Designing an antibody against a Nocardia glyoxalase-like domain-containing protein

The target is a glyoxalase-like domain-containing protein from Nocardia, or possibly one domain of it. The site is mainly a helical surface of charged and hydrophobic side chains, bordered by a short strand and loops. The binder is an antibody Fv, made of paired heavy-chain and light-chain variable domains.

Target sequence: MTSGDQPPAEERHGDEIASIRDQLRSIEDTAGAGYRVVREPNPPYGWNLVDPTGVVVCSGPLDRLELWVTRRNTESGQ

Starting antibody: VH: QVQLVQSGAEVKKPGASVKVSCKASGYNFKRYAMHWVRQAPGQGLEWMGYIIVKLGTIKYNEKFKGKATMTSDTSASTAYMELSSLRSDDTAVYYCARLGPNISDGFAYWGQGTTVTVSS VL: DIVMTQSPSTLSASVGDRVTITCKASQSVSSYVAWYQQKPGKAPKLLISDASSLRSGVPSRFSGSGSGTEFTLTISSLQPDDFATYFCQQVWSSPYTFGQGTKLEIK

Computed backbone of the complex, before any changes:
Amino acid sequence: MTSGDQPPAEERHGDEIASIRDQLRSIEDTAGAGYRVVREPNPPYGWNLVDPTGVVVCSGPLDRLELWVTRRNTESGQ
Amino acid sequence: QVQLVQSGAEVKKPGASVKVSCKASGYNFKRYAMHWVRQAPGQGLEWMGYIIVKLGTIKYNEKFKGKATMTSDTSASTAYMELSSLRSDDTAVYYCARLGPNISDGFAYWGQGTTVTVSS
Amino acid sequence: DIVMTQSPSTLSASVGDRVTITCKASQSVSSYVAWYQQKPGKAPKLLISDASSLRSGVPSRFSGSGSGTEFTLTISSLQPDDFATYFCQQVWSSPYTFGQGTKLEIK
Repeated sequence: MTSGDQPPAEERHGDEIASIRDQLRSIEDTAGAGYRVVREPNPPYGWNLVDPTGVVVCSGPLDRLELWVTRRNTESGQ
Repeated sequence: QVQLVQSGAEVKKPGASVKVSCKASGYNFKRYAMHWVRQAPGQGLEWMGYIIVKLGTIKYNEKFKGKATMTSDTSASTAYMELSSLRSDDTAVYYCARLGPNISDGFAYWGQGTTVTVSS
Repeated sequence: DIVMTQSPSTLSASVGDRVTITCKASQSVSSYVAWYQQKPGKAPKLLISDASSLRSGVPSRFSGSGSGTEFTLTISSLQPDDFATYFCQQVWSSPYTFGQGTKLEIK
């Protein structure tokens, strides 16, 4: 635990972890009911977006999933 | 057809700010991130970041955090990038760009570029 | 950050030559590589997505190959219109970095 002068590099890792949780929630919310974002355990690592039937529909870093879920929505604004 | 039309060239003194606009047409503006890319004179291309209009999500290249501020106006289908505390090495052409429709596409659509010149 | 190292930096060739430009990523980017052509005073033009997928309207003399960390752009028979600077880019993970460019000079 670092006391509060200038944050060390490890405090930046903690901020990343919090940001990751928010990003995961946003991706799942945008994708819709039953979608889950699951960590890819094998290299090159990253994340898998899994649809309600268990099919991986997009893989990669979280920003790729975020871009995918945004453009996937129909013109009607799903 | 997708079009990205940028604001005109700017000449600024060090310490000033500039706001570049990118008006989009021909697609659903909210569904695609708008990216920004810079090119200093005689140099290569540098990715600066993006804004996803629908989500309000902004990703900056760490190099440009604190320098660039990306915003958008959905009602005008326009993305903006403001550069603050300008220095001479901020002199560059600034492009807005959008990825193609497929997930693995590169930047299929580019604005014409906005030249920002910072001179002392 | 993923570094895209492009070679050569400058290439001189004659009309009709076959030319190859190489781009190496510092870590795997799958097939998420794009190639661009840029002429002076103009925005870059997308030639190839997904390492090898040619954009509509791009002449078939352009081709791309590679996956993982090594990628190539090939022009099978150089034409006068191909005088330009060429860039690779990875679009796998932000920051979406470009190679430093290859200036192709035609005699």

Every structure here, and every verdict on whether a change helps, harms or preserves binding, is computed rather than measured. Residues are numbered sequentially along each chain, not by an antibody scheme.

At the start, the antibody's complementarity-determining regions (CDRs) mostly face the target helix running from Asp63 to Arg71. Each mutant is built from, and compared with, the best design so far, called the template.

1. The mutant with leucine in place of heavy-chain Lys54 is one to drop: it is predicted to bind the target worse. In CDR-H2, the lysine rests against target Thr70, whereas the leucine mutant cannot be placed on the target with confidence. Lysine's reach or charged tip may matter, but there are no reliable new contacts to check this against.

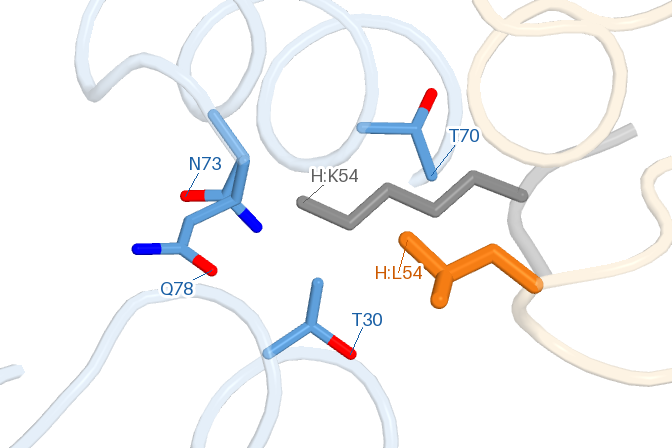
Leucine (orange) in place of heavy-chain Lys54 (gray), with target Thr30, Thr70, Asn73 and Gln78 in blue. Each close-up shows one of several predicted models, with close polar atoms joined by dashes; the discussion ignores those that don't recur across predictions.

2. If the antibody acquires glutamate in place of heavy-chain Asn102, the complex is expected to be about as stable as before, so the template stays. Both versions of this CDR-H3 residue hydrogen-bond to target Arg71 through the backbone, which probably explains why the side chain matters little. Heavy-chain Tyr50 loses its contact with target Leu67 at no evident net cost.

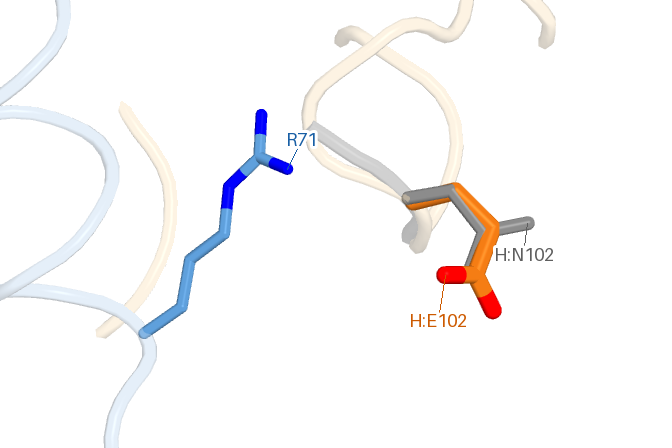
Glutamate in place of heavy-chain Asn102 beside target Arg71, with the template laid onto the new pose.

3. Consider phenylalanine in place of light-chain Ser94. Predicted affinity falls relative to the template. This CDR-L3 serine hydrogen-bonds to target Asp63 through both backbone and side chain, while the mutant has no dependable pose. A bulky ring with no hydroxyl is plausibly a poor partner for the carboxylate.

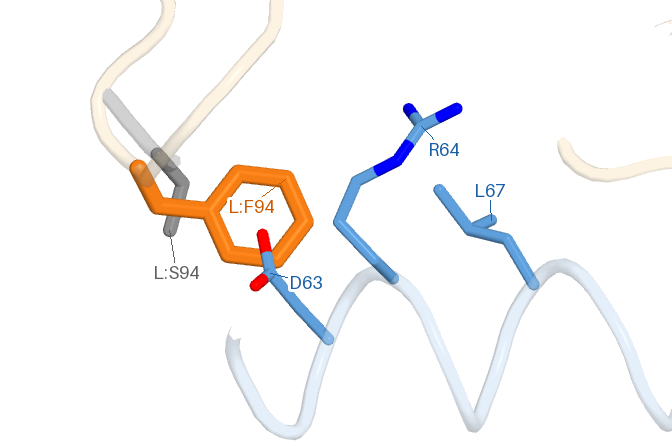
Phenylalanine in place of light-chain Ser94, laid onto the template's pose, with target Asp63, Arg64 and Leu67.

4. The mutant with glutamate in place of heavy-chain Ser104 brings no predicted gain or loss and is not kept. An acid here in CDR-H3 could in principle pair with target Arg64, but the glutamate only grazes it, as the serine does. The pose shifts, with heavy-chain Leu55 meeting target Thr70 and heavy-chain Ile52 leaving target Leu67, in what may be an even trade.

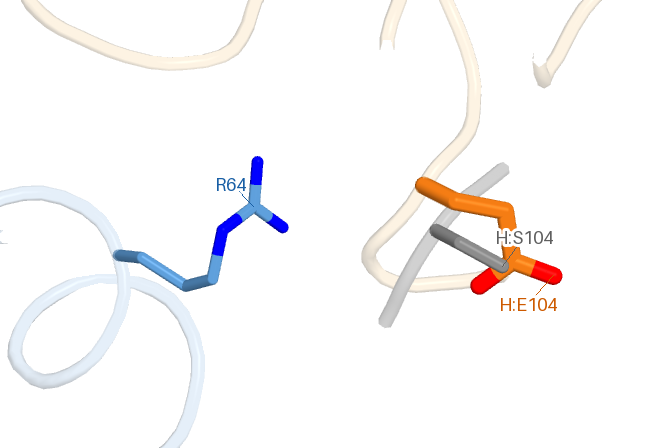
Glutamate in place of heavy-chain Ser104, with target Arg64.

5. With proline in place of heavy-chain Lys54, the complex is predicted to be less stable. The lysine's contact with target Thr70 again gives way to an uncertain pose. Proline may distort the loop, but since leucine also fares worse, losing the lysine is the simpler inference.

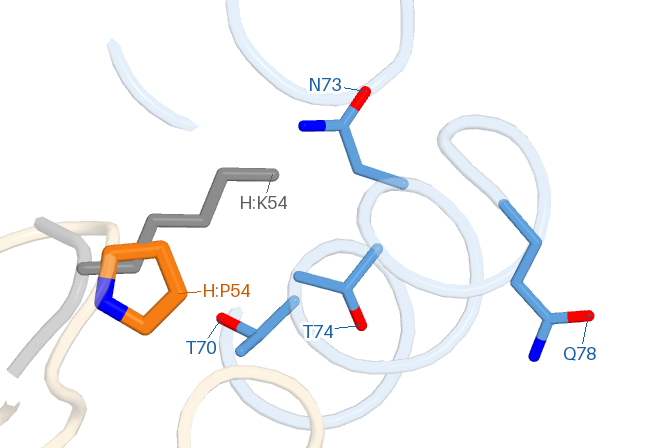
Proline in place of heavy-chain Lys54, with target Thr70, Asn73, Thr74 and Gln78.

6. Take lysine in place of heavy-chain Ala33. Computed affinity is lowered. The alanine, in CDR-H1, only brushes target Leu67, and no trustworthy arrangement emerges for the mutant. A long, charged side chain may be hard to accommodate beside that hydrophobic residue.

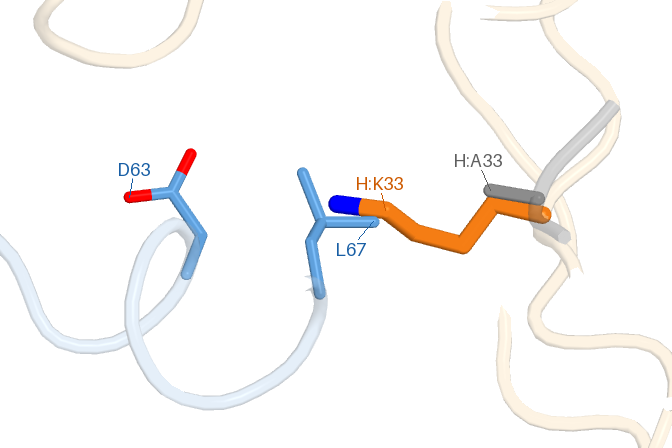
Lysine in place of heavy-chain Ala33, laid onto the template's pose, with target Asp63 and Leu67.

7. The mutant with asparagine in place of light-chain Val91 is dropped, as its predicted binding is weaker. The CDR-L3 valine hydrogen-bonds to target Arg64 through its backbone. Asparagine could in principle do the same, yet the mutant's placement is uncertain, so the contacts do not explain the loss.

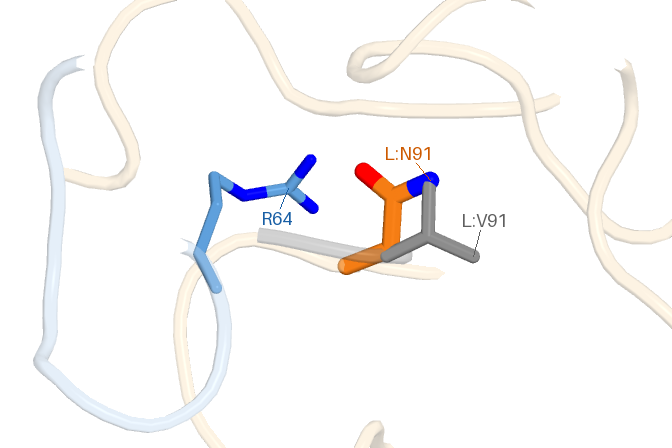
Asparagine in place of light-chain Val91, with target Arg64.

8. If the antibody acquires glutamine in place of heavy-chain Leu99, the complex is predicted to be far more stable, and this mutant becomes the template. The CDR-H3 leucine scarcely reaches target Leu67 and Arg71, whereas glutamine hydrogen-bonds to Arg71. Its amide oxygen is a natural acceptor for arginine's guanidinium group.

The pose also shifts. Heavy-chain Lys54 now meets target Thr30, and heavy-chain Leu55 settles against target Val69 and Thr70. In exchange, heavy-chain Tyr50 and Ile52 leave target Leu67, and heavy-chain Ile103 loses its backbone hydrogen bond to target Arg64. The gain may reflect this reseating as well as the new bond.

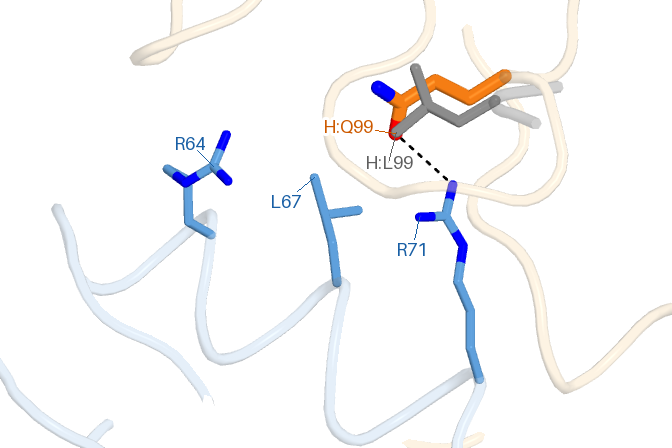
Glutamine in place of heavy-chain Leu99, with target Arg64, Leu67 and Arg71.

9. Consider histidine in place of light-chain Tyr32. Predicted affinity rises, and the change joins the template. The CDR-L1 tyrosine lies against target Arg64; histidine keeps that packing and adds a hydrogen bond. An uncharged imidazole offers both a flat face and an acceptor nitrogen, which probably suits the arginine.

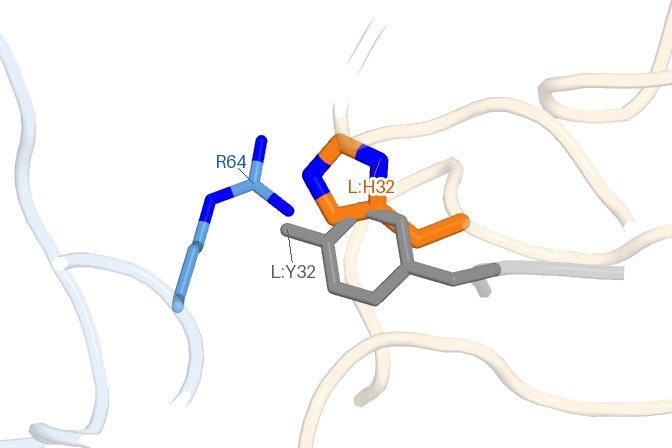
Histidine in place of light-chain Tyr32, with target Arg64.

10. The mutant with aspartate in place of heavy-chain Asn102 is predicted to bind about as well as the template and is set aside. By now the asparagine makes only glancing contact with target Arg71, and aspartate does no more. Heavy-chain Arg31 loses a backbone hydrogen bond to target Thr70 without apparent penalty. As with glutamate here, merely putting an acid near an arginine seems insufficient.

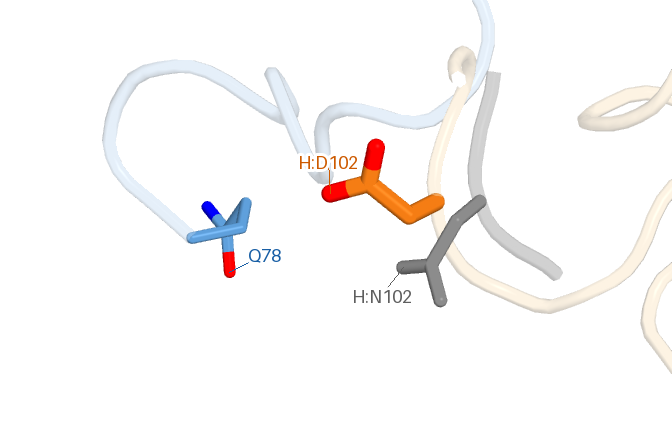
Aspartate in place of heavy-chain Asn102, with target Gln78.

11. With proline in place of heavy-chain Ile103, the modelled complex is less stable. This CDR-H3 isoleucine spans target Arg64, Leu67, Trp68 and Arg71, and the more compact proline misses Arg71. Hydrogen bonds from heavy-chain Lys30, Arg31 and Lys54 to target Thr70 also disappear. Heavy-chain Tyr32 gains a hydrogen bond to target Arg71, and heavy-chain Tyr50 and Gln99 gain packing with target Leu67, but these apparently do not compensate.

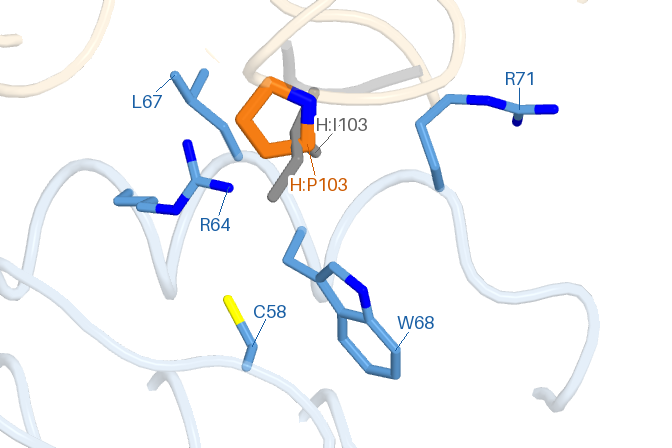
Proline in place of heavy-chain Ile103, with target Cys58, Arg64, Leu67, Trp68 and Arg71.

12. Take serine in place of heavy-chain Gln99. Expected affinity drops. Serine is polar but seems too short to keep glutamine's hydrogen bond to target Arg71. Heavy-chain Arg31 also loses its backbone bond to target Thr70, while heavy-chain Tyr50 and light-chain Tyr96 gain contact with target Leu67. Together, leucine and serine suggest that this position needs both reach and polarity.

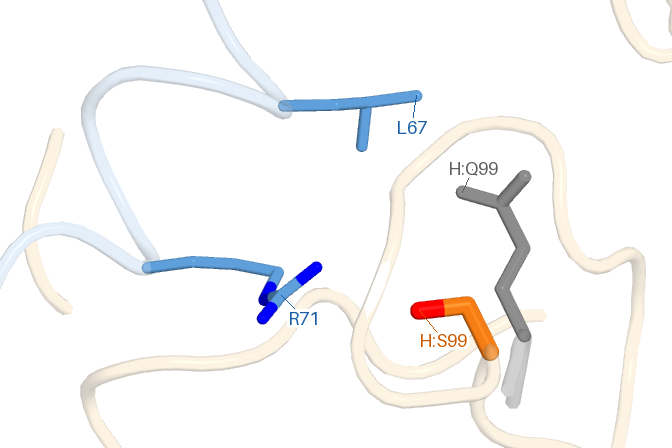
Serine in place of heavy-chain Gln99, with target Leu67 and Arg71.

13. The mutant with tyrosine in place of heavy-chain Ser104 is dropped, with far worse predicted binding. In the current template, the serine hydrogen-bonds to target Arg64. Tyrosine instead lies against that arginine and bonds to the backbone of target Ser59. Light-chain Val91 gains a backbone bond to the arginine, but light-chain His32 stops packing against it, and heavy-chain Arg31 loses its backbone bond to target Thr70. Since flexible glutamate is tolerated in the starting template, the trouble may be the rigid ring disturbing the arginine's other partners.

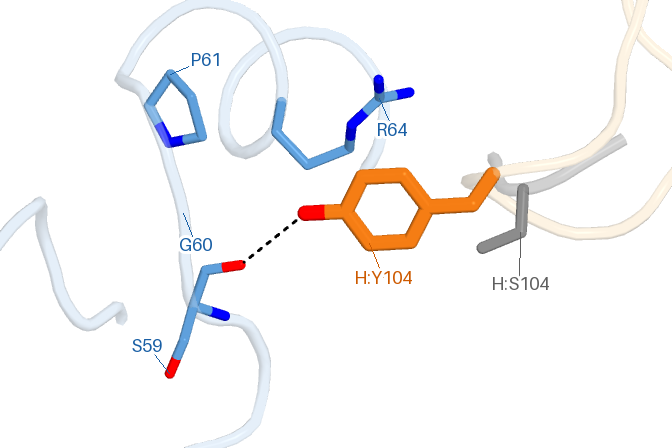
Tyrosine in place of heavy-chain Ser104, with target Ser59, Gly60, Pro61 and Arg64.

14. If the antibody acquires serine in place of heavy-chain Thr57, the complex is expected to be more stable, and the change is carried forward. The CDR-H2 threonine simply leans on target Glu66, whereas serine hydrogen-bonds to it. Both carry a hydroxyl, so removing the methyl group may free it to turn toward the carboxylate.

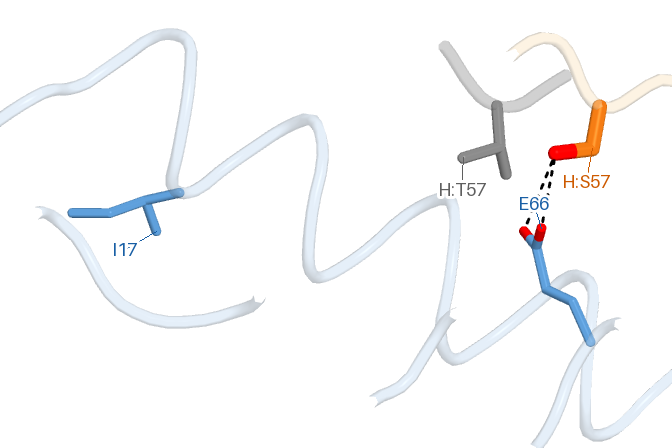
Serine in place of heavy-chain Thr57, with target Ile17 and Glu66.

15. Consider aspartate in place of light-chain Trp92. Predicted affinity is lowered, and the template stands. The CDR-L3 tryptophan covers target Gly60, Pro61 and Arg64, while aspartate only skims the last two. The broad indole surface appears to be worth more here than a charge opposite to the arginine's.

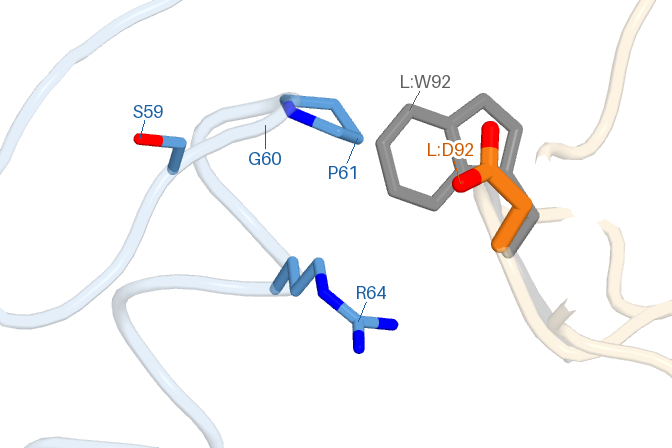
Aspartate in place of light-chain Trp92, with target Ser59, Gly60, Pro61 and Arg64.

The best design is mutant 14, which carries glutamine in place of heavy-chain Leu99, histidine in place of light-chain Tyr32 and serine in place of heavy-chain Thr57. It is predicted to bind far better than the starting antibody, though confidence in its modelled interface is moderate.

Final antibody: VH: QVQLVQSGAEVKKPGASVKVSCKASGYNFKRYAMHWVRQAPGQGLEWMGYIIVKLGSIKYNEKFKGKATMTSDTSASTAYMELSSLRSDDTAVYYCARQGPNISDGFAYWGQGTTVTVSS VL: DIVMTQSPSTLSASVGDRVTITCKASQSVSSHVAWYQQKPGKAPKLLISDASSLRSGVPSRFSGSGSGTEFTLTISSLQPDDFATYFCQQVWSSPYTFGQGTKLEIK

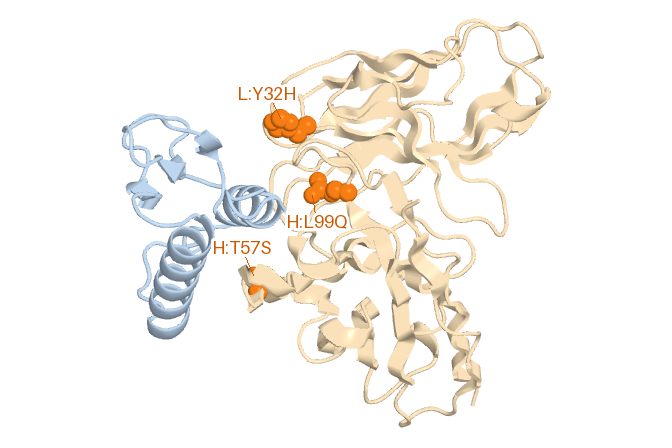
The whole final complex, with the target pale blue, the antibody pale orange and the side chains that differ from the start as orange spheres.

For this target, the predictions favor neutral, polar side chains sized to hydrogen-bond with the charged residues of the helix. These are heavy-chain Gln99 for target Arg71, heavy-chain Ser57 for target Glu66, light-chain Ser94 for target Asp63, and light-chain His32 with heavy-chain Ser104 for target Arg64. They also favor keeping a branched hydrophobic residue, heavy-chain Ile103, across the helix, a broad aromatic one, light-chain Trp92, over target Gly60 and Pro61, and the long heavy-chain Lys54 beside target Thr70.

The predictions disfavor bulky rings in place of light-chain Ser94 or heavy-chain Ser104, proline in place of heavy-chain Lys54 or Ile103, lysine in place of heavy-chain Ala33, and asparagine in place of light-chain Val91. Heavy-chain position 102 tolerates either acid, but none of the acids tried near the target's arginines improves predicted binding.